A tryptophan sits among leucines on a largely helical face of the target, a bacterial Nif11 domain-containing protein, and the binder is a nanobody modelled against that face. Every structure and every gain or loss in binding described here comes from computation, with no measurement to confirm it.

Target sequence: MTVANAQTFIKRGLIDSELRARLNRASDSGEIQKILEEENMGFTPGEFDEAFHHALTDCQTTDAANQTKEFKGWWDLLFQTF

Starting nanobody: QVQLQESGGGLVQPGGSLRLSCAASGLISDDNMMSWYRQAPGKERELVATTLSISGRIQYADSVKGRFTISRDNAKNTVSLQMNSLKPEDTAVYYCNLLDFLDYGFESYWGQGTQVTVSS

The two are predicted to dock like this:
Amino acid sequence: MTVANAQTFIKRGLIDSELRARLNRASDSGEIQKILEEENMGFTPGEFDEAFHHALTDCQTTDAANQTKEFKGWWDLLFQTF
Amino acid sequence: QVQLQESGGGLVQPGGSLRLSCAASGLISDDNMMSWYRQAPGKERELVATTLSISGRIQYADSVKGRFTISRDNAKNTVSLQMNSLKPEDTAVYYCNLLDFLDYGFESYWGQGTQVTVSS
């Protein structure tokens, strides 16, 4: 469980459609956590929030910032209230 | 390219019902998320209900659980929101959102909104 794991998740989740599809098929937050642990990307909600801030700050273009915000929107809806 | 059209809003009395509909047109991936949001005057836009295309997973805001039902027709890319037992606090503009999961990233689309007013 680390901020670095959450940063890795954001980077992979933006470009890895198969990972997103696996997560979208999950039936609850426990299944989500299991998928992330299997991928060595375990993190807490606070670690995700910190990683999101880093990712947003690192964006060099409006398009990158919008993608990062859409990722957070998706994650929030998928996992509900992280 | 993708366009969302909401319909079904209107004026109803407390305790009444309305059914909202949102039709998405254009080229959309099989894997996507359709949601209903609402925004009351002077408030932030808030999630009401969401559904995933592949799993069919559904989430509701606590304030609408048991009263609202989201349903989806994947063949038509149409999502509906059945709103029962309406209260004055449900008064808002209701927006449809589609989040399309691309090979690289996401694309988000919003409708123009449909007004729902619950008043005596």

Residues are numbered sequentially along each chain, not by an antibody scheme, and all mutations are in the binder. That tryptophan is target Trp74, which initially meets the binder's CDR3 residues Leu99, Phe101 and Phe106. Binder Asp31 in CDR1 hydrogen bonds to target Asn24, while CDR2 lies against target Asn24 and Arg25.

Leu52Phe + Asp103Asn + Phe106Trp is predicted to stabilize the complex and becomes the current lead. In CDR2, Leu52 rested on target Asn24, whereas Phe52 reaches the hydrophobic Trp74, Leu77 and Leu78. In CDR3, Asn103 gains a backbone hydrogen bond to target Ser17. Trp106 gives up target Trp74 but keeps Leu14, Arg20, Glu70 and Phe71, and hydrogen bonds to Glu70, plausibly through the ring NH that phenylalanine lacks.

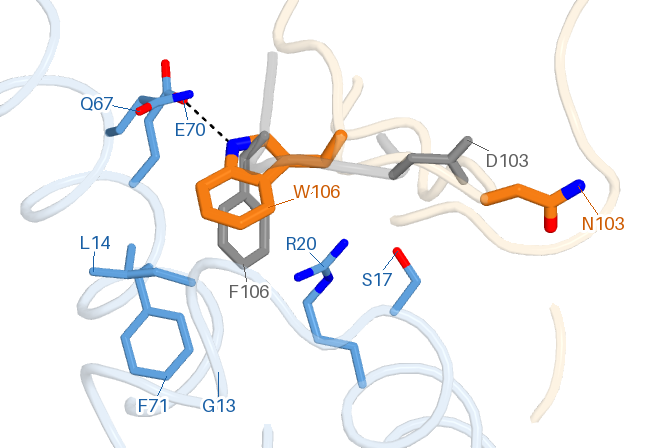
Phe106Trp and Asp103Asn near target Ser17, Arg20 and Glu70, with old side chains gray, new ones orange and target residues blue. Here and below, any dashes link polar atoms that lie close in one sampled model; only those that persist from model to model count as bonds in the text.

Ile54Asp + Arg57Trp is predicted to be severely damaging. These CDR2 positions packed against target Arg25 and Phe82, respectively. Aspartate near arginine and tryptophan near phenylalanine sound compatible, but the design has no reliable docked structure, so the cause is unclear.

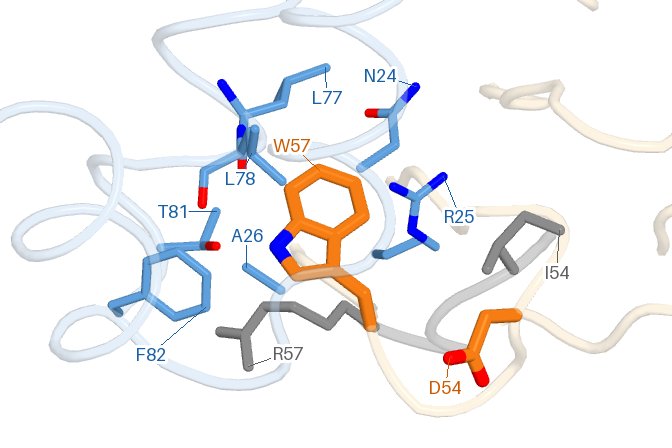
Arg57Trp and Ile54Asp overlaid on the lead's pose, near target Arg25 and Phe82.

In CDR1, Asp31Tyr + Met33Phe is predicted to destabilize the complex greatly. Asp31 hydrogen bonded to target Asn24, and Met33 lay against target Trp74 and Leu77. The model cannot place this design confidently; perhaps two rigid rings do not fit where a short side chain and a flexible one did.

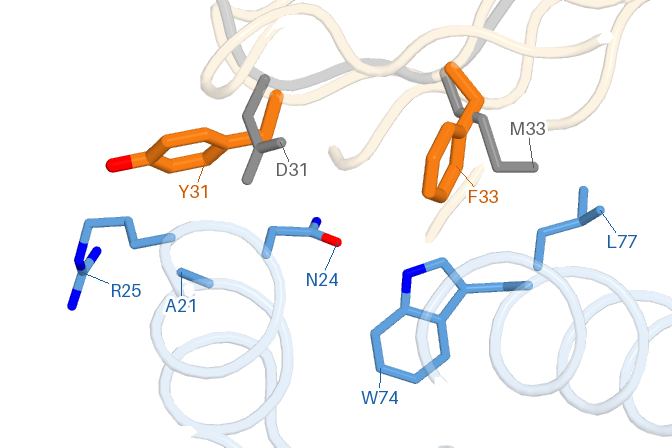
Met33Phe and Asp31Tyr overlaid on the lead's pose, beside target Asn24, Trp74 and Leu77.

Phe52Leu + Asn103Asp + Trp106Leu is predicted to be damaging. Leu52 leaves the target's hydrophobic patch for Asn24 and Thr81, and Asp103 loses the bond to target Ser17. Leu106 still packs into its site but misses target Leu14 and cannot offer a side-chain hydrogen bond to Glu70.

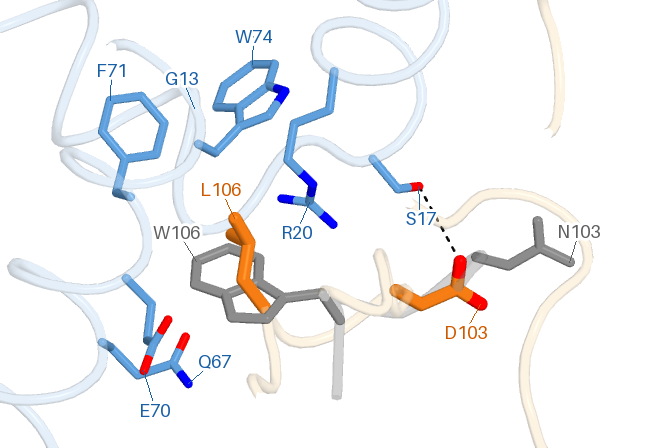
Trp106Leu and Asn103Asp with target Ser17, Arg20, Glu70 and Phe71.

With Asp31Gln + Thr50Tyr + Ser55Tyr, the prediction is heavy destabilization. Previously Asp31 bonded to target Asn24, and in CDR2 Thr50 packed on target Leu77 while Ser55 grazed Asn24 and Ala26. All three side chains grow, so crowding is possible, but no dependable pose is available to show it.

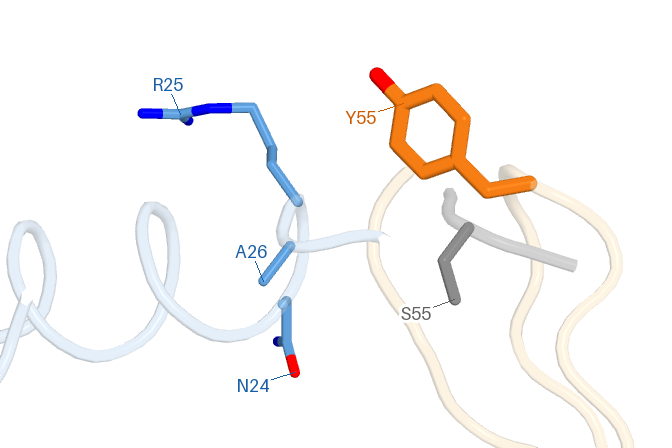
Ser55Tyr overlaid on the lead's pose, next to target Asn24, Arg25 and Ala26.

Arg57Phe + Asn103Asp + Gly105Tyr is predicted to be highly damaging. In the lead, Arg57 meets target Phe82, and the backbones of Asn103 and Gly105 bond to target Ser17 and Arg20. The new arrangement is uncertain, though a ring replacing glycine could disturb that close approach of CDR3.

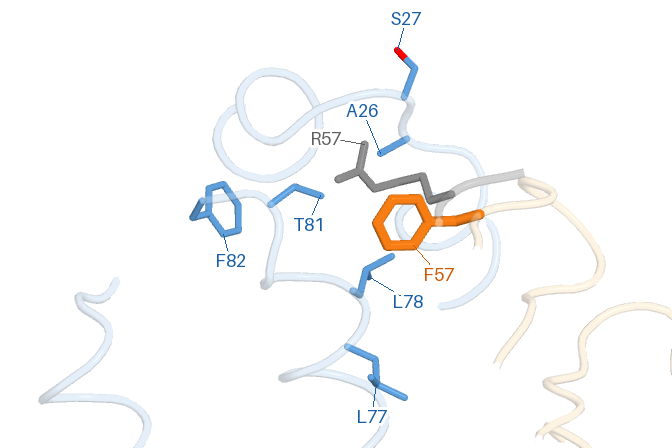
Arg57Phe among target Ser27, Leu78, Thr81 and Phe82.

For Phe52Gly + Leu102Asn + Trp106Asn, a large destabilization is predicted. Leu102 in CDR3 hardly touched the target, but the two rings covered target Trp74, Leu77 and Leu78 on one side and Leu14 and Phe71 on the other. No convincing pose emerges, probably because so much nonpolar surface is gone.

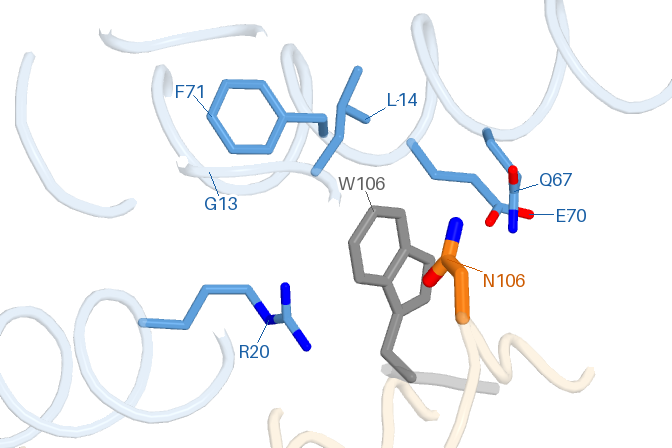
Trp106Asn overlaid on the lead's pose, facing target Leu14, Glu70 and Phe71.

Leu102Gln + Trp106Glu is also predicted to be very damaging. Leu102 only brushed target Ser17 and Arg20, whereas Trp106 was extensively packed. Glutamate there would put a negative charge near target Glu70, a likely penalty, although the design docks too uncertainly to tell.

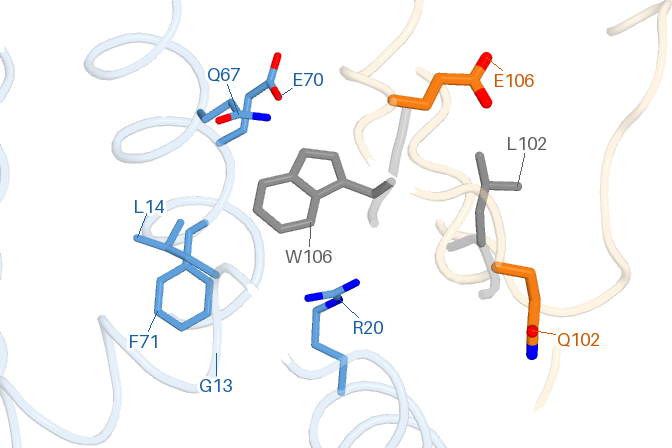
Trp106Glu and Leu102Gln overlaid on the lead's pose, near target Arg20 and Glu70.

Ile58Leu + Tyr104Ser is predicted to be advantageous, and this design takes over as the current lead. Position 58 in CDR2 goes from no steady contact to a light touch on target Thr81, and position 104 in CDR3 skims target Arg20 with either side chain. These contacts do not explain the gain.

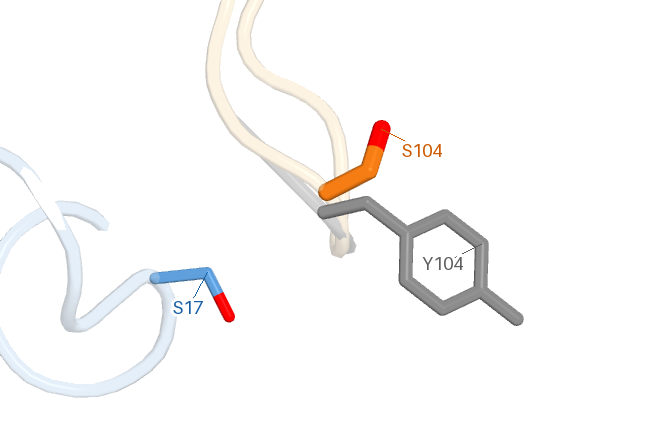
Tyr104Ser shown with target Ser17.

Thr50Gly + Arg57Asn + Leu99Met is predicted to stabilize the complex strongly, and all three mutations join the current lead. Gly50 gives up most of threonine's contact with target Leu77. Asn57 trades arginine's contacts with target Ser27, Thr81 and Phe82 for a hydrogen bond to the Ser27 backbone, and Met99 stays on target Trp74. Nearby, binder Leu47 in the framework gains target Phe82, and binder Gln59 gains Leu77 while losing a bond to Gln80. Smaller CDR2 side chains may let the surfaces settle together, but no mutation can be credited alone.

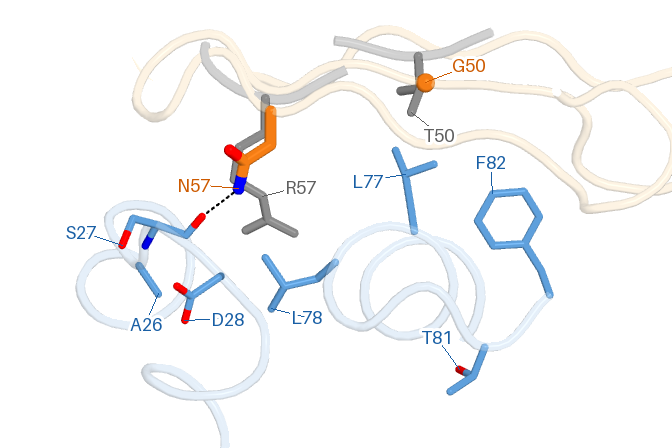
Arg57Asn and Thr50Gly near target Ser27, Leu77, Thr81 and Phe82.

Ser35Ala + Gly50Tyr is predicted to destabilize the complex. Position 35 in CDR1 loses a faint contact with target Leu77, while Tyr50 packs on and hydrogen bonds to target Leu77 and Thr81. However, binder Met33, Leu47 and Gln59 lose their packing on target Trp74, Phe82 and Leu77, respectively. The tyrosine seems to make its contacts at its neighbours' expense.

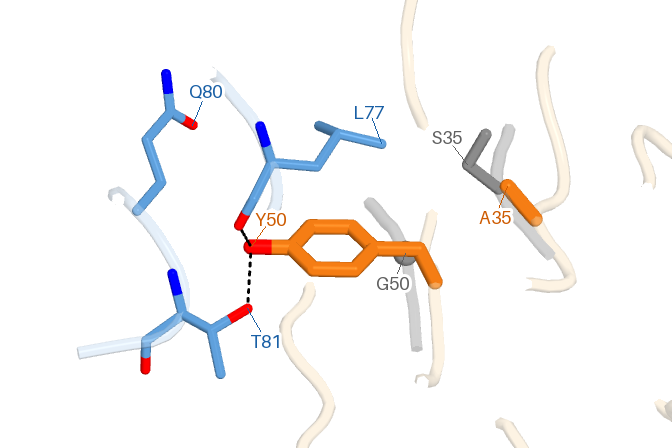
Gly50Tyr and Ser35Ala beside target Leu77, Gln80 and Thr81.

The prediction for Asp31Asn + Phe52Met + Gly105Leu is severe damage. Asn31 retains the hydrogen bond to target Asn24, but Met52 touches only Asn24, leaving Trp74, Leu77 and Leu78. Leu105 packs on target Gln67 in place of glycine's backbone bonds to Ser17 and Arg20, suggesting that the loop has shifted.

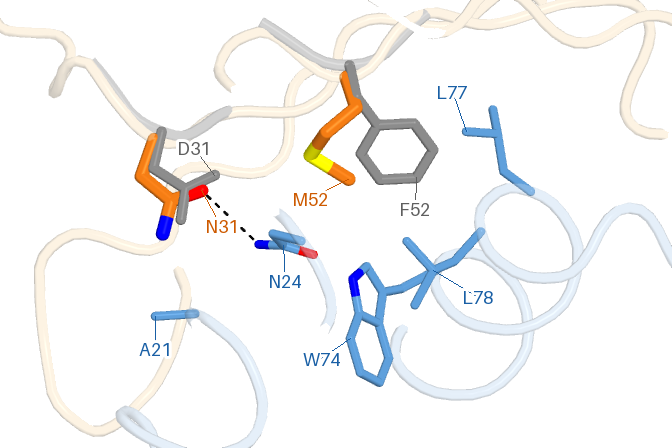
Phe52Met and Asp31Asn with target Asn24, Trp74, Leu77 and Leu78.

Gly50Thr + Trp106Leu is predicted to be sharply destabilizing. Thr50 touches target Leu77 as lightly as glycine did, while binder Leu47 loses target Phe82 and binder Asn57 its bond to Ser27. Leu106 forfeits target Leu14, Phe71 and the hydrogen bond to Glu70, so both ends of the interface suffer.

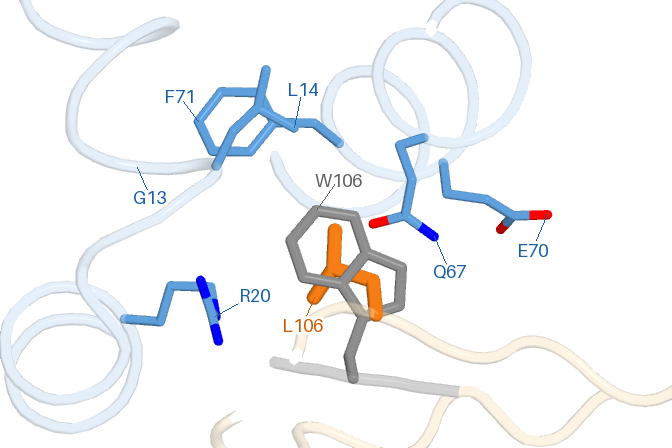
Trp106Leu surrounded by target Leu14, Arg20, Glu70 and Phe71.

Gly50Lys + Ser55Asn + Phe101His is predicted to do major damage. Gly50 and Ser55 had only glancing contacts, while Phe101 packed against target Asn24 and Trp74. A charge near target Leu77 and a more polar ring on Trp74 could each be costly, but the pose is too uncertain to distinguish them.

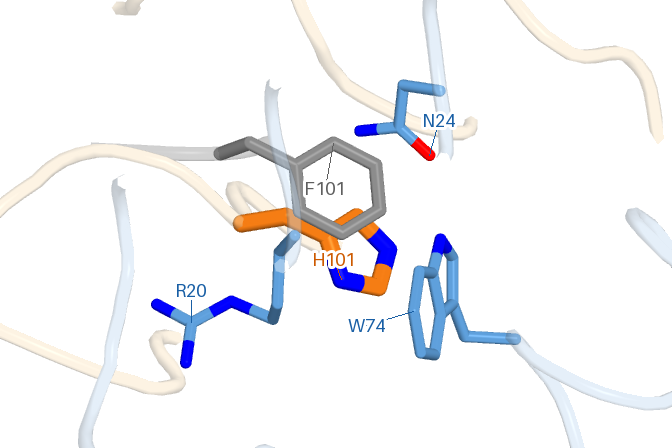
Phe101His next to target Arg20, Asn24 and Trp74.

Phe52Leu + Asn103Asp is predicted to be tolerated, with essentially no change, so the current lead stays. Leu52 loses target Asn24 and Trp74 but holds Leu77 and Leu78, and Asp103 keeps the backbone bond to target Ser17. This pair was predicted to be damaging when combined with Trp106Leu, which points to position 106 as the important one, although the lead has changed since then.

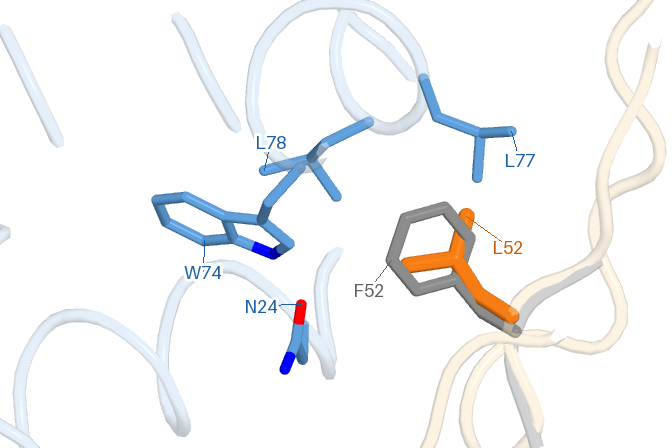
Phe52Leu facing target Asn24, Trp74, Leu77 and Leu78.

Gly50Met + Ser104Asn is predicted to destabilize the complex markedly. Position 104 remains peripheral. Met50 packs on target Leu77 and Thr81, but binder Leu47, Phe52 and Asn57 lose their contacts with target Phe82, Leu77 and Ser27, respectively. Again, a side chain at 50 appears to displace its neighbours.

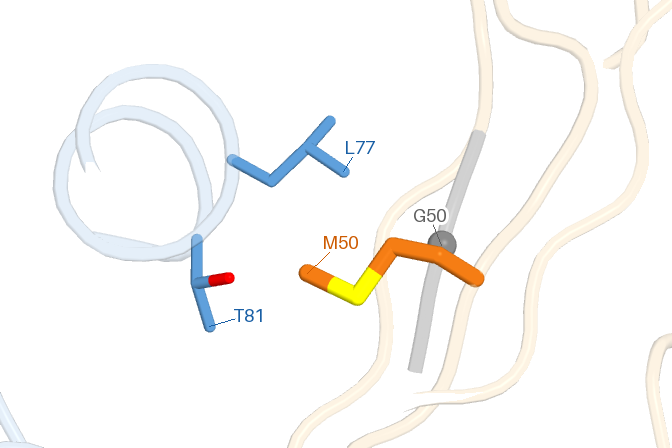
Gly50Met against target Leu77 and Thr81.

Phe52Met + Phe101Gly + Gly105Leu is predicted to be deeply damaging. Met52 keeps target Asn24 and Leu78 but loses Trp74 and Leu77, and Gly101 no longer reaches Asn24 or Trp74. Leu105 meets target Ile15, and the backbone bonds from binder positions 102, 103 and 105 to target Ser17 all disappear.

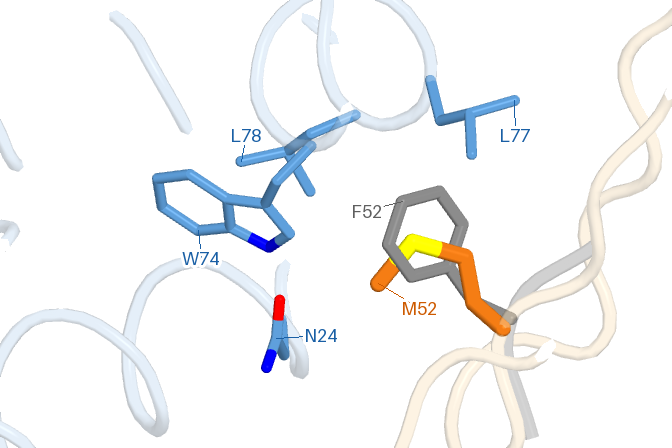
Phe52Met with target Asn24, Trp74, Leu77 and Leu78.

The best design overall carries Thr50Gly + Leu52Phe + Arg57Asn + Ile58Leu + Leu99Met + Asp103Asn + Tyr104Ser + Phe106Trp. It is predicted to be far more stable in complex than the start, with a confidently modelled interface.

Final nanobody: QVQLQESGGGLVQPGGSLRLSCAASGLISDDNMMSWYRQAPGKERELVAGTFSISGNLQYADSVKGRFTISRDNAKNTVSLQMNSLKPEDTAVYYCNLMDFLNSGWESYWGQGTQVTVSS

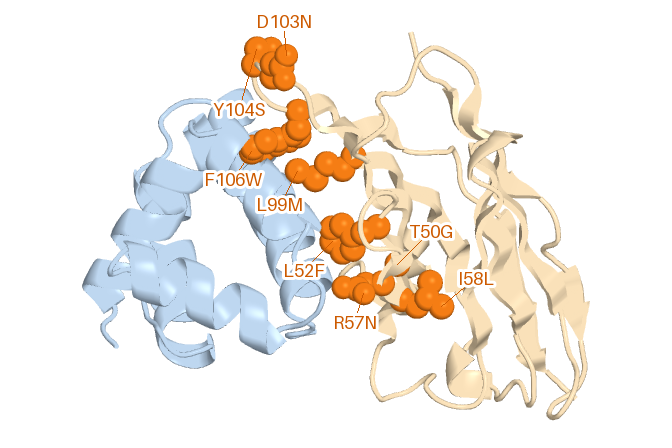
The final complex, with the target pale blue, the binder pale orange and side chains that differ from the start as orange spheres.

The predictions favor a binder that covers target Trp74, Leu77 and Leu78 with nonpolar side chains: Met33, Met99, Phe101, and Phe or Leu at 52. They favor a large aromatic at binder position 106, preferably tryptophan, which packs against target Leu14, Arg20 and Phe71 and hydrogen bonds to Glu70. Around these, binder Asp31 bonds to target Asn24, Asn57 to the Ser27 backbone, and the CDR3 backbone to Ser17 and Arg20. Glycine is favored at 105, and also at 50, where it appears to let binder Leu47 and Gln59 settle against the target's C-terminal end.

The predictions disfavor added bulk at 50 or 105, smaller or polar replacements at 101 or 106, and new aromatic rings at 31, 33, 55 or 57. Because every design changes several positions together, each of these preferences is an inference from combinations.